# A helical minibinder for an alanine and arginine rich protein

The target is the alanine and arginine rich domain containing protein of elephants (Elephantidae), possibly a single domain of it. Its site is mostly helical, with leucines set among charged and polar side chains. The binder has 65 residues in two helices.

Target sequence: ARGFPGNGMDTDAQDDVPTTSRLLEDIRRRLLRAFQRAVPRAGSRRAREAAEAAAEAASEERGWARVEGALAGLRAELLEMRFQNRRLARTLLDLNMKMQQLKKEYELEMAWESQGPEDNAGN

Starting binder: MDLIEELFDLFEEYLKHLEDNIKIIENIAKSNPELGEKLAKILSDQVDRAIRFGRRFYEVVRAAS

Modelled complex:
Amino acid sequence: ARGFPGNGMDTDAQDDVPTTSRLLEDIRRRLLRAFQRAVPRAGSRRAREAAEAAAEAASEERGWARVEGALAGLRAELLEMRFQNRRLARTLLDLNMKMQQLKKEYELEMAWESQGPEDNAGN
Amino acid sequence: MDLIEELFDLFEEYLKHLEDNIKIIENIAKSNPELGEKLAKILSDQVDRAIRFGRRFYEVVRAAS
Repeated sequence: ARGFPGNGMDTDAQDDVPTTSRLLEDIRRRLLRAFQRAVPRAGSRRAREAAEAAAEAASEERGWARVEGALAGLRAELLEMRFQNRRLARTLLDLNMKMQQLKKEYELEMAWESQGPEDNAGN
Repeated sequence: MDLIEELFDLFEEYLKHLEDNIKIIENIAKSNPELGEKLAKILSDQVDRAIRFGRRFYEVVRAAS
């Protein structure tokens, strides 16, 4: 047991941090790490050079088919991931709108209760 | 030919959208912490999937170079 921190074993938090804030901070940290590992900025040129070298150099029949198959699979996965994320984003927007509407309705109810005379029936 | 570059661009865009969703969930959690927690768990699953994707993508790029 090396004590590599799992996301759920983060017990050195700043004490009274709410569970939701802790989860979001952990998500940010993991996302930043994934972003730095998966997106090599100088590697964009290098990745392009590698693709060009593979196309020209000679790794033709077998190497090309294997690479093409793997890339097609990765593309399909990424498109599915994007679809899943767009569904979440739509849910988030809908929830935000509903919460705003509920807040507005509550404020109207509190205003009605604050009215002093109940003149509607007397007038 | 430029499929690898396309995947890098798509993945980077995807990661940025995950960051945007974090901000929205933070806002929701201010009003409803329990709902924020449920949403954060859903986002955590998407981040886990993104990490696995990145490892596979990195391996393919290394094998191609």

Every structure and every effect on binding described here comes from computation, not experiment. Mutations always refer to the binder, and each variant is built on the best design so far and compared with it.

## Along the first helix and its neighbors

Leu7Trp with Glu37Leu seems, in the model, to hurt binding. Trp7 keeps leucine's contacts with target Leu74 and Arg75 and adds Leu71, while Leu37 settles against target Thr19 and Thr20. However, binder Leu3 and Ile4 lose target Leu71, and binder Phe11 loses target Leu78. The bulky indole may displace its neighbors.

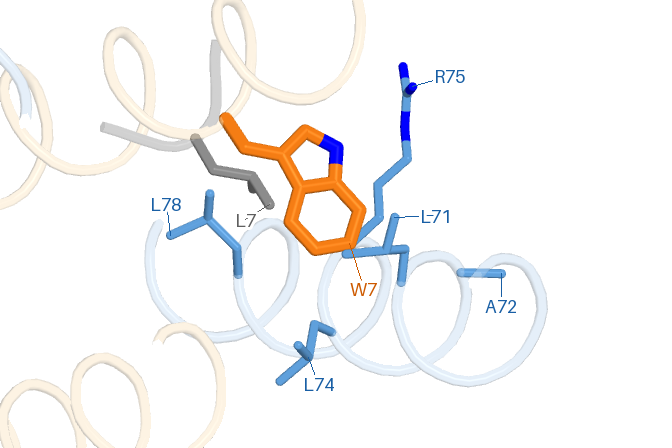
Leu7Trp near target Leu71, Leu74 and Arg75, with the old side chain gray, the new one orange and target residues blue. In every panel, a dashed line is a polar contact in that particular model; some don't hold up in repeat predictions, and the text doesn't count them.

Benchmarked against the starting design, Ile4His with Val60Ala ranks about equally for predicted binding. Position 4 trades target Leu71 for Ala51, and the shorter Ala60 only grazes the Leu71 and Leu74 that valine covered. A new salt bridge from binder Arg56 to target Glu77 may compensate.

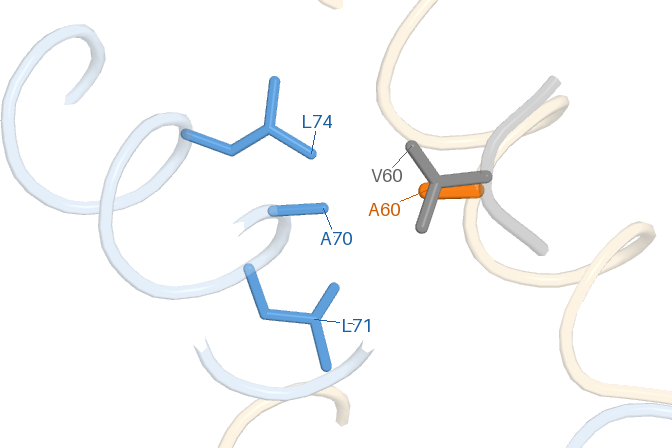
Val60Ala beside target Ala70, Leu71 and Leu74.

Under Asn21Tyr, Ala29Asn, Val47Ile and Ile51Tyr, the interface is predicted to weaken. Tyr21 lies against target Asn85, Ala89 and Leu92 but gives up asparagine's hydrogen bond to Asn85. Asn29 stays on target Thr20, Ile47 adds Ile27 and Leu31, and Tyr51 moves from Arg30 to Ala34. Binder Gln46 also loses its bond to the target backbone, so added bulk may be disturbing the polar contacts.

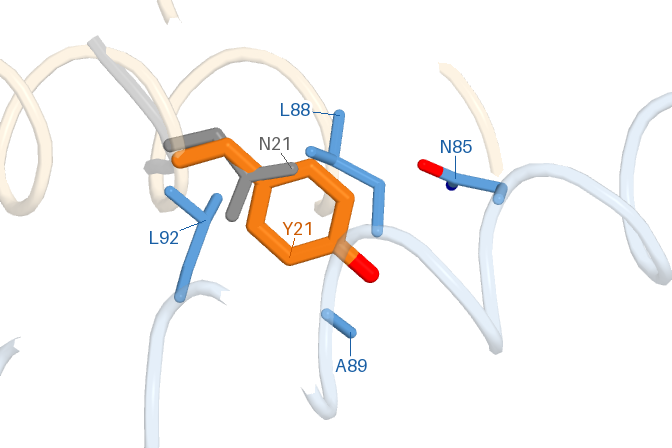
Asn21Tyr among target Asn85, Leu88, Ala89 and Leu92.

On this prediction, Ile4Val with Tyr58Phe would make binding little different. Val4 retains target Leu71 and adds Ala51. Position 58 hardly reaches target Arg37 with either ring, suggesting little role for the hydroxyl.

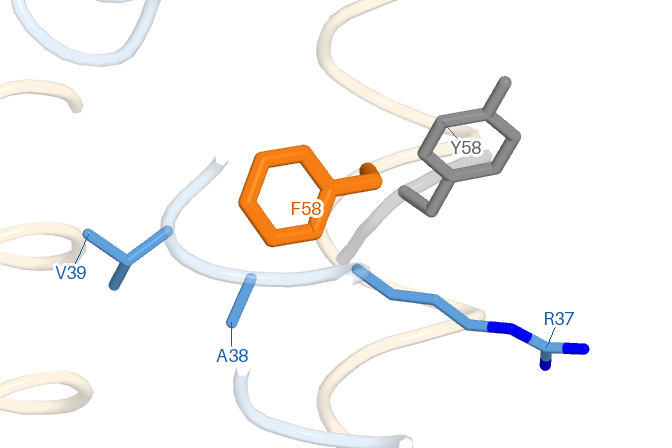
Tyr58Phe near target Arg37, Ala38 and Val39.

According to the structural model, Leu10Thr with Glu26Val leaves binding essentially unaffected. Thr10 still meets target Leu78. Val26 keeps target Leu24 but cannot replace glutamate's salt bridge to Arg28, which appears dispensable here.

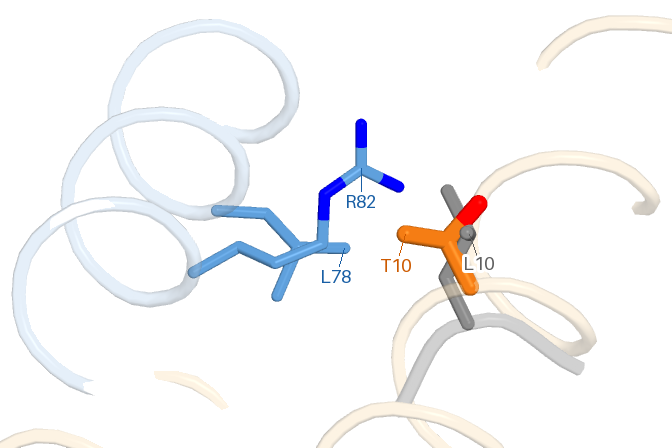
Leu10Thr beside target Leu78 and Arg82.

## Around target Ile27

With Ile22Leu and Glu59Val, predicted engagement with the target likely intensifies. Leu22 touches target Ile27 and Arg28 just as isoleucine did, and position 59 has no lasting contact before or after. Elsewhere, binder Asn27 gains a hydrogen bond to target Asn96, and binder Arg56 a salt bridge to target Glu77. Leucine favors helices and may fit better, but the direct contacts do not explain the gain. Unlike the earlier mutations, both are carried forward.

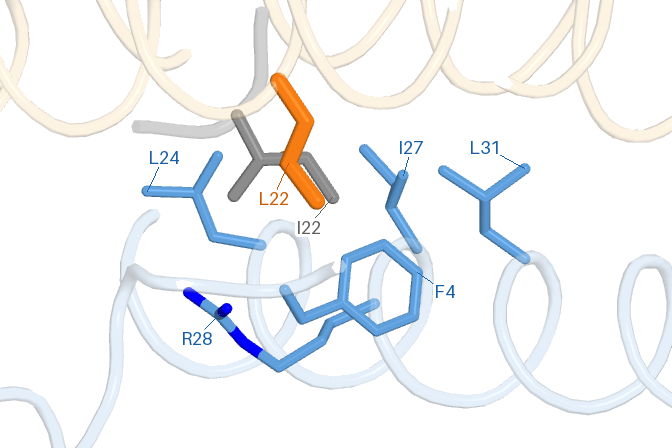
Ile22Leu near target Leu24, Ile27, Arg28 and Leu31.

Ala40Gln with Leu43Ala seems to matter little for computed binding. Position 40 leaves target Leu23 and Leu24, and position 43 leaves Ile27 and Leu88. The binder shifts, bringing its Phe11 onto target Leu31 and its Arg49 into a hydrogen bond with target Gln84, which may offset the losses.

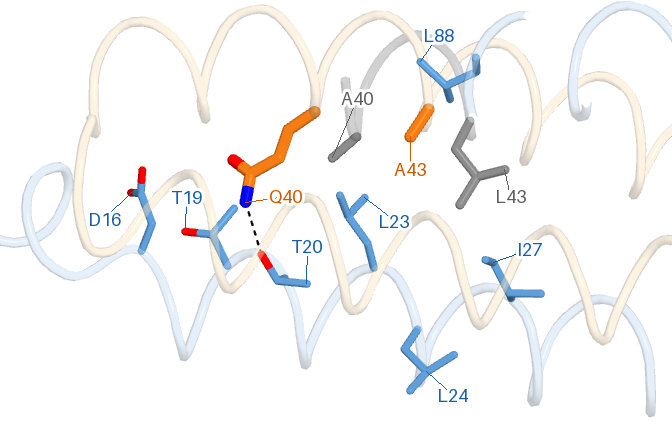
Ala40Gln and Leu43Ala near target Leu23, Leu24, Ile27 and Leu88.

## Along the target's long helix

Glu6Asp with His17Asn ranks about level with the best design so far for predicted binding. The shorter Asp6 loses glutamate's salt bridge to target Arg75, apparently at little cost. Position 17 only brushes target Asn85 either way.

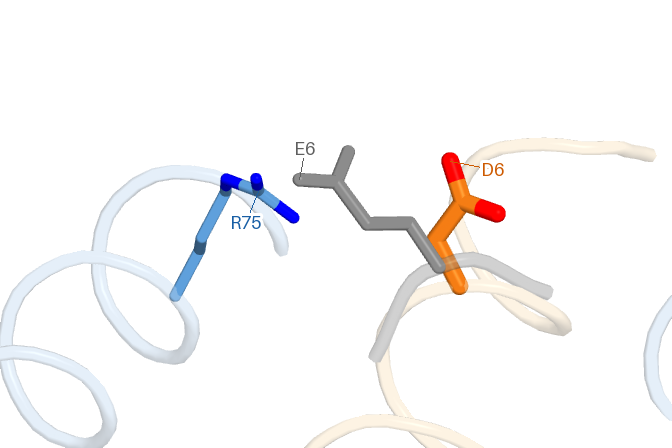
Glu6Asp beside target Arg75.

Under Phe8Ile, Tyr14Lys, Asn21Ile and Arg56Tyr, the predicted interface becomes far weaker. The model cannot place this binder reliably, so its new contacts are unknown. Previously, Phe8 grazed target Ala38, Tyr14 lay across Leu78, Met81, Arg82 and Asn85, Asn21 hydrogen-bonded to Asn85, and Arg56 paired with Glu77. Isoleucine's side chain cannot form hydrogen bonds, and lysine could repel target Arg82, but no single cause is established.

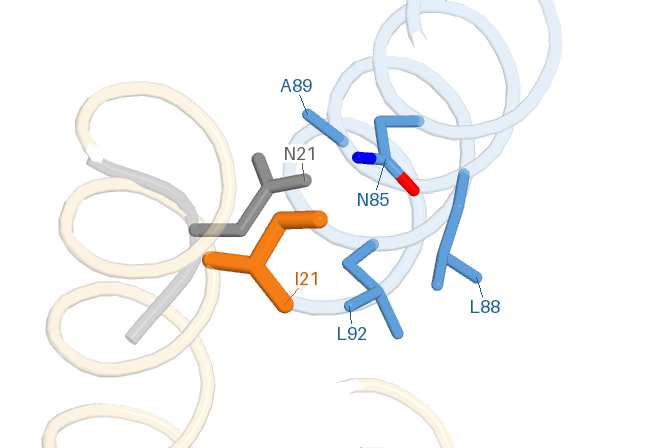
Position 21, the site of Asn21Ile, with target Asn85, Leu88, Ala89 and Leu92.

Met1Ala, Leu43Tyr, Phe53Leu and Phe57Leu would, on this prediction, make binding much weaker. Ala1 loses target Trp64, and Tyr43 keeps Ile27 but loses Leu88. Leu53 still meets target Leu74, Leu78 and Met81 and adds Glu77, whereas Leu57 nearly loses Leu74. Two phenylalanines may fill this hydrophobic surface better than two leucines, though the other mutations could contribute.

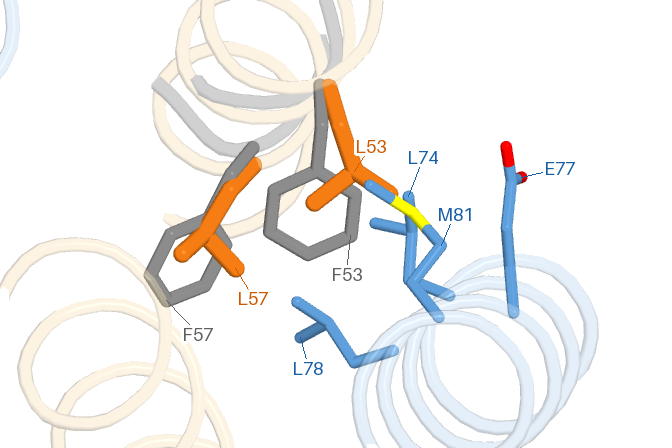
Phe53Leu and Phe57Leu by target Leu74, Glu77, Leu78 and Met81, with the old binder overlaid on the new pose.

The model finds binding about the same with Ile51Leu and Arg56Gly. Leu51 sits more closely against target Arg30 and Ala34, while Gly56 forfeits the salt bridge to Glu77. Either the effects cancel or both are small.

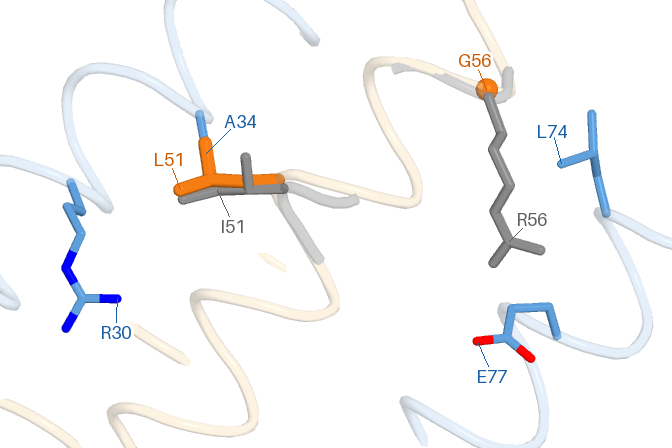
Ile51Leu and Arg56Gly with target Arg30, Ala34, Leu74 and Glu77.

With Leu10Glu and Ser31Asp, modelled engagement likely remains steady. Glu10 exchanges contact with target Leu78 for a salt bridge to Arg75. Asp31 rests on target Met99, which serine only skimmed, and pairs with Lys103. These complementary charges bring no evident net benefit, perhaps because water competes for them.

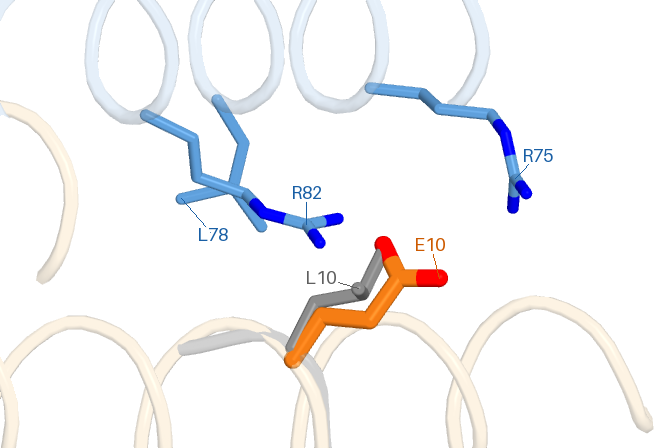
Leu10Glu near target Arg75, Leu78 and Arg82, with the old binder overlaid on the new pose.

Ile28Leu, Ile42Leu, Arg49Lys and Val60Ala together seem to make little difference to predicted binding. Leu28 moves closer to target Leu95, Leu42 retains Leu88, and Ala60 again draws back from Leu71 and Leu74. Lys49 loses arginine's salt bridges to target Glu77 and Glu80, so these too appear expendable in this combination.

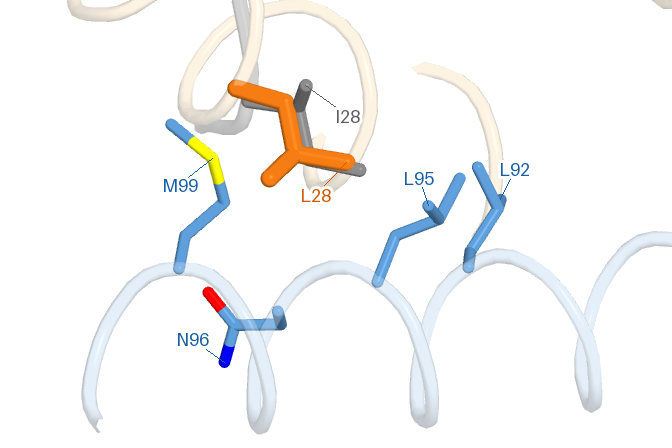
Ile28Leu beside target Leu92, Leu95, Asn96 and Met99.

## Around target Asn85

Against the best design so far, Tyr14Gln, Leu39Gln, Lys41Arg and Gln46Met rank higher for predicted binding. Gln14 gives up tyrosine's contact with target Leu78 but hydrogen-bonds to Asn85 and the backbone of Arg82. Met46 replaces glutamine's hydrogen bonds with packing against target Gln84, Asn85 and Leu88. Gln39 keeps target Leu92 and Leu95, and position 41 remains at the fringe of Leu23. Polar and nonpolar roles have effectively swapped between positions 14 and 46, which may suit this mixed surface. All four mutations are carried forward, and none can be credited alone.

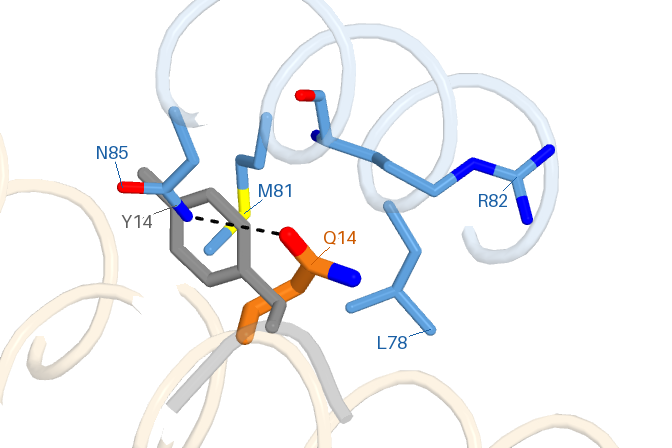
Tyr14Gln among target Leu78, Met81, Arg82 and Asn85.

Under Glu5Val, Leu35Arg, Met46Gln and Arg49Gly, the interface is expected to weaken. Val5 loses a marginal contact with target Ala42, and Arg35 stays on Leu95. Gln46 regains its hydrogen bonds, but binder Gln14 loses target Arg82. Gly49 abandons target Glu77, Glu80 and Gln84 and hardly reaches Met81. Since lysine was tolerated there without salt bridges, lost methionine packing or glycine's poor helix stability may matter more than the charge pairs.

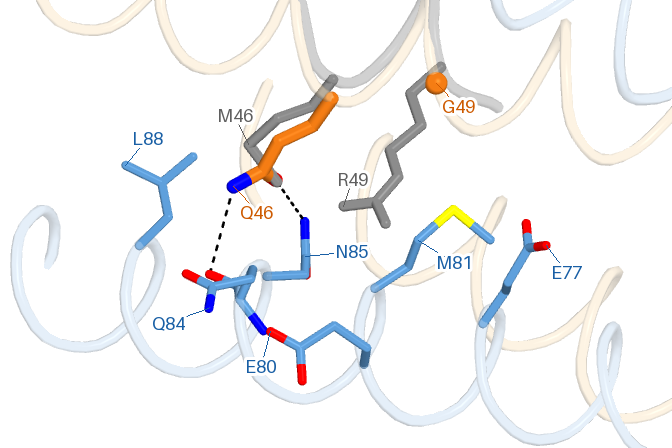
Met46Gln and Arg49Gly near target Glu77, Glu80, Met81, Gln84, Asn85 and Leu88.

## The edge beside the binder's turn

On this prediction, Glu37Leu with Ile42Lys would leave binding much as it is. Leu37 adds target Thr19 to its contact with Thr20, and position 42 only skims Leu88 with either side chain. Tolerance of Leu37 here points toward Trp7 as the problem in the first variant, although the backgrounds differ.

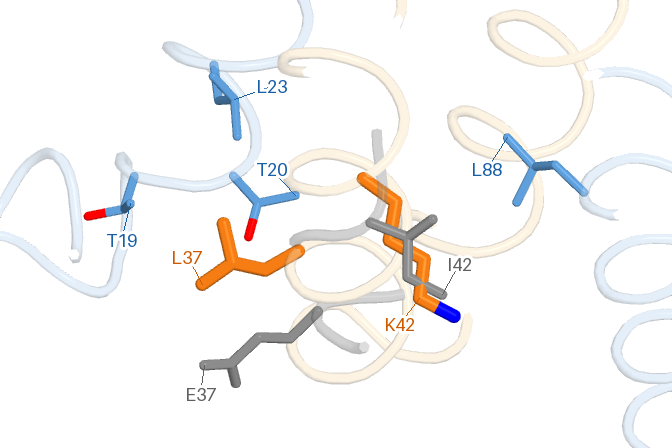
Glu37Leu and Ile42Lys with target Thr19, Thr20, Leu23 and Leu88.

According to the model, Ser31Asp with Asn32Asp leaves binding largely unchanged. Asp31 again rests on target Met99 and pairs with Lys103, while position 32 stays at the margin of Met99. The added salt bridge again gives no clear advantage.

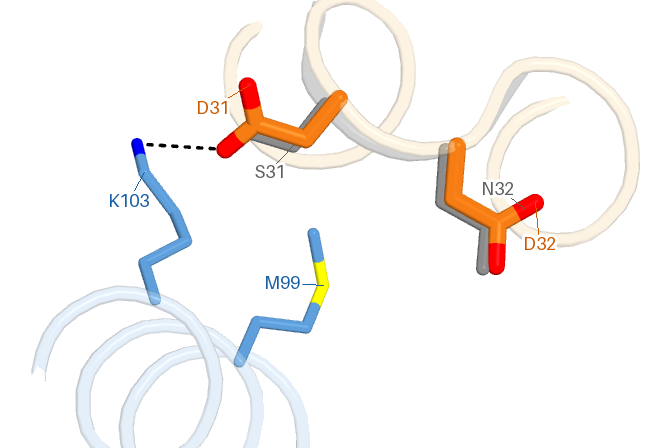
Ser31Asp and Asn32Asp near target Met99 and Lys103.

## What the target favors

The best design overall combines Tyr14Gln, Ile22Leu, Leu39Gln, Lys41Arg, Gln46Met and Glu59Val. It has a confidently modelled interface and is predicted to bind better than the starting design.

Final binder: MDLIEELFDLFEEQLKHLEDNLKIIENIAKSNPELGEKQARILSDMVDRAIRFGRRFYVVVRAAS

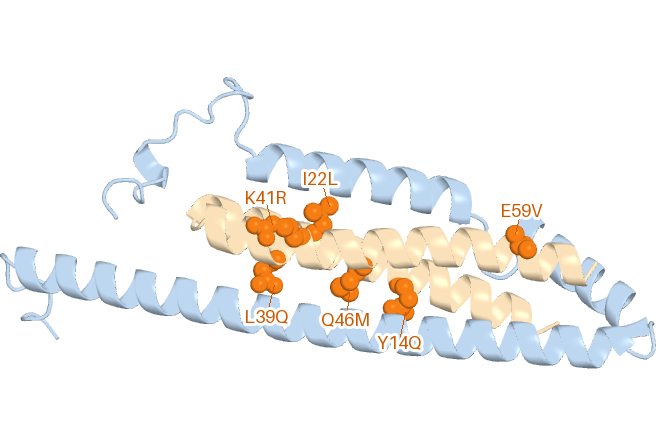
The final complex, with the target pale blue, the binder pale orange and the changed side chains as orange spheres.

The predictions favor hydrophobic coverage of the target's leucines. Binder Leu7, Phe11, Phe53 and Phe57 cover the stretch from target Leu71 to Met81, while binder Leu22 meets target Ile27 and binder Met46 meets target Leu88. Around target Asn85, they favor amides at binder positions 14 and 21, which can hydrogen-bond to its side chain or the nearby backbone. Binder positions 4, 10 and 60 tolerate smaller residues, and salt bridges from positions 6, 26, 31 and 56 appear optional.

The changes to avoid, all seen only in combination, are tryptophan at binder position 7, lysine at 14, tyrosine or isoleucine at 21, glycine at 49, and leucines replacing the phenylalanines at 53 and 57.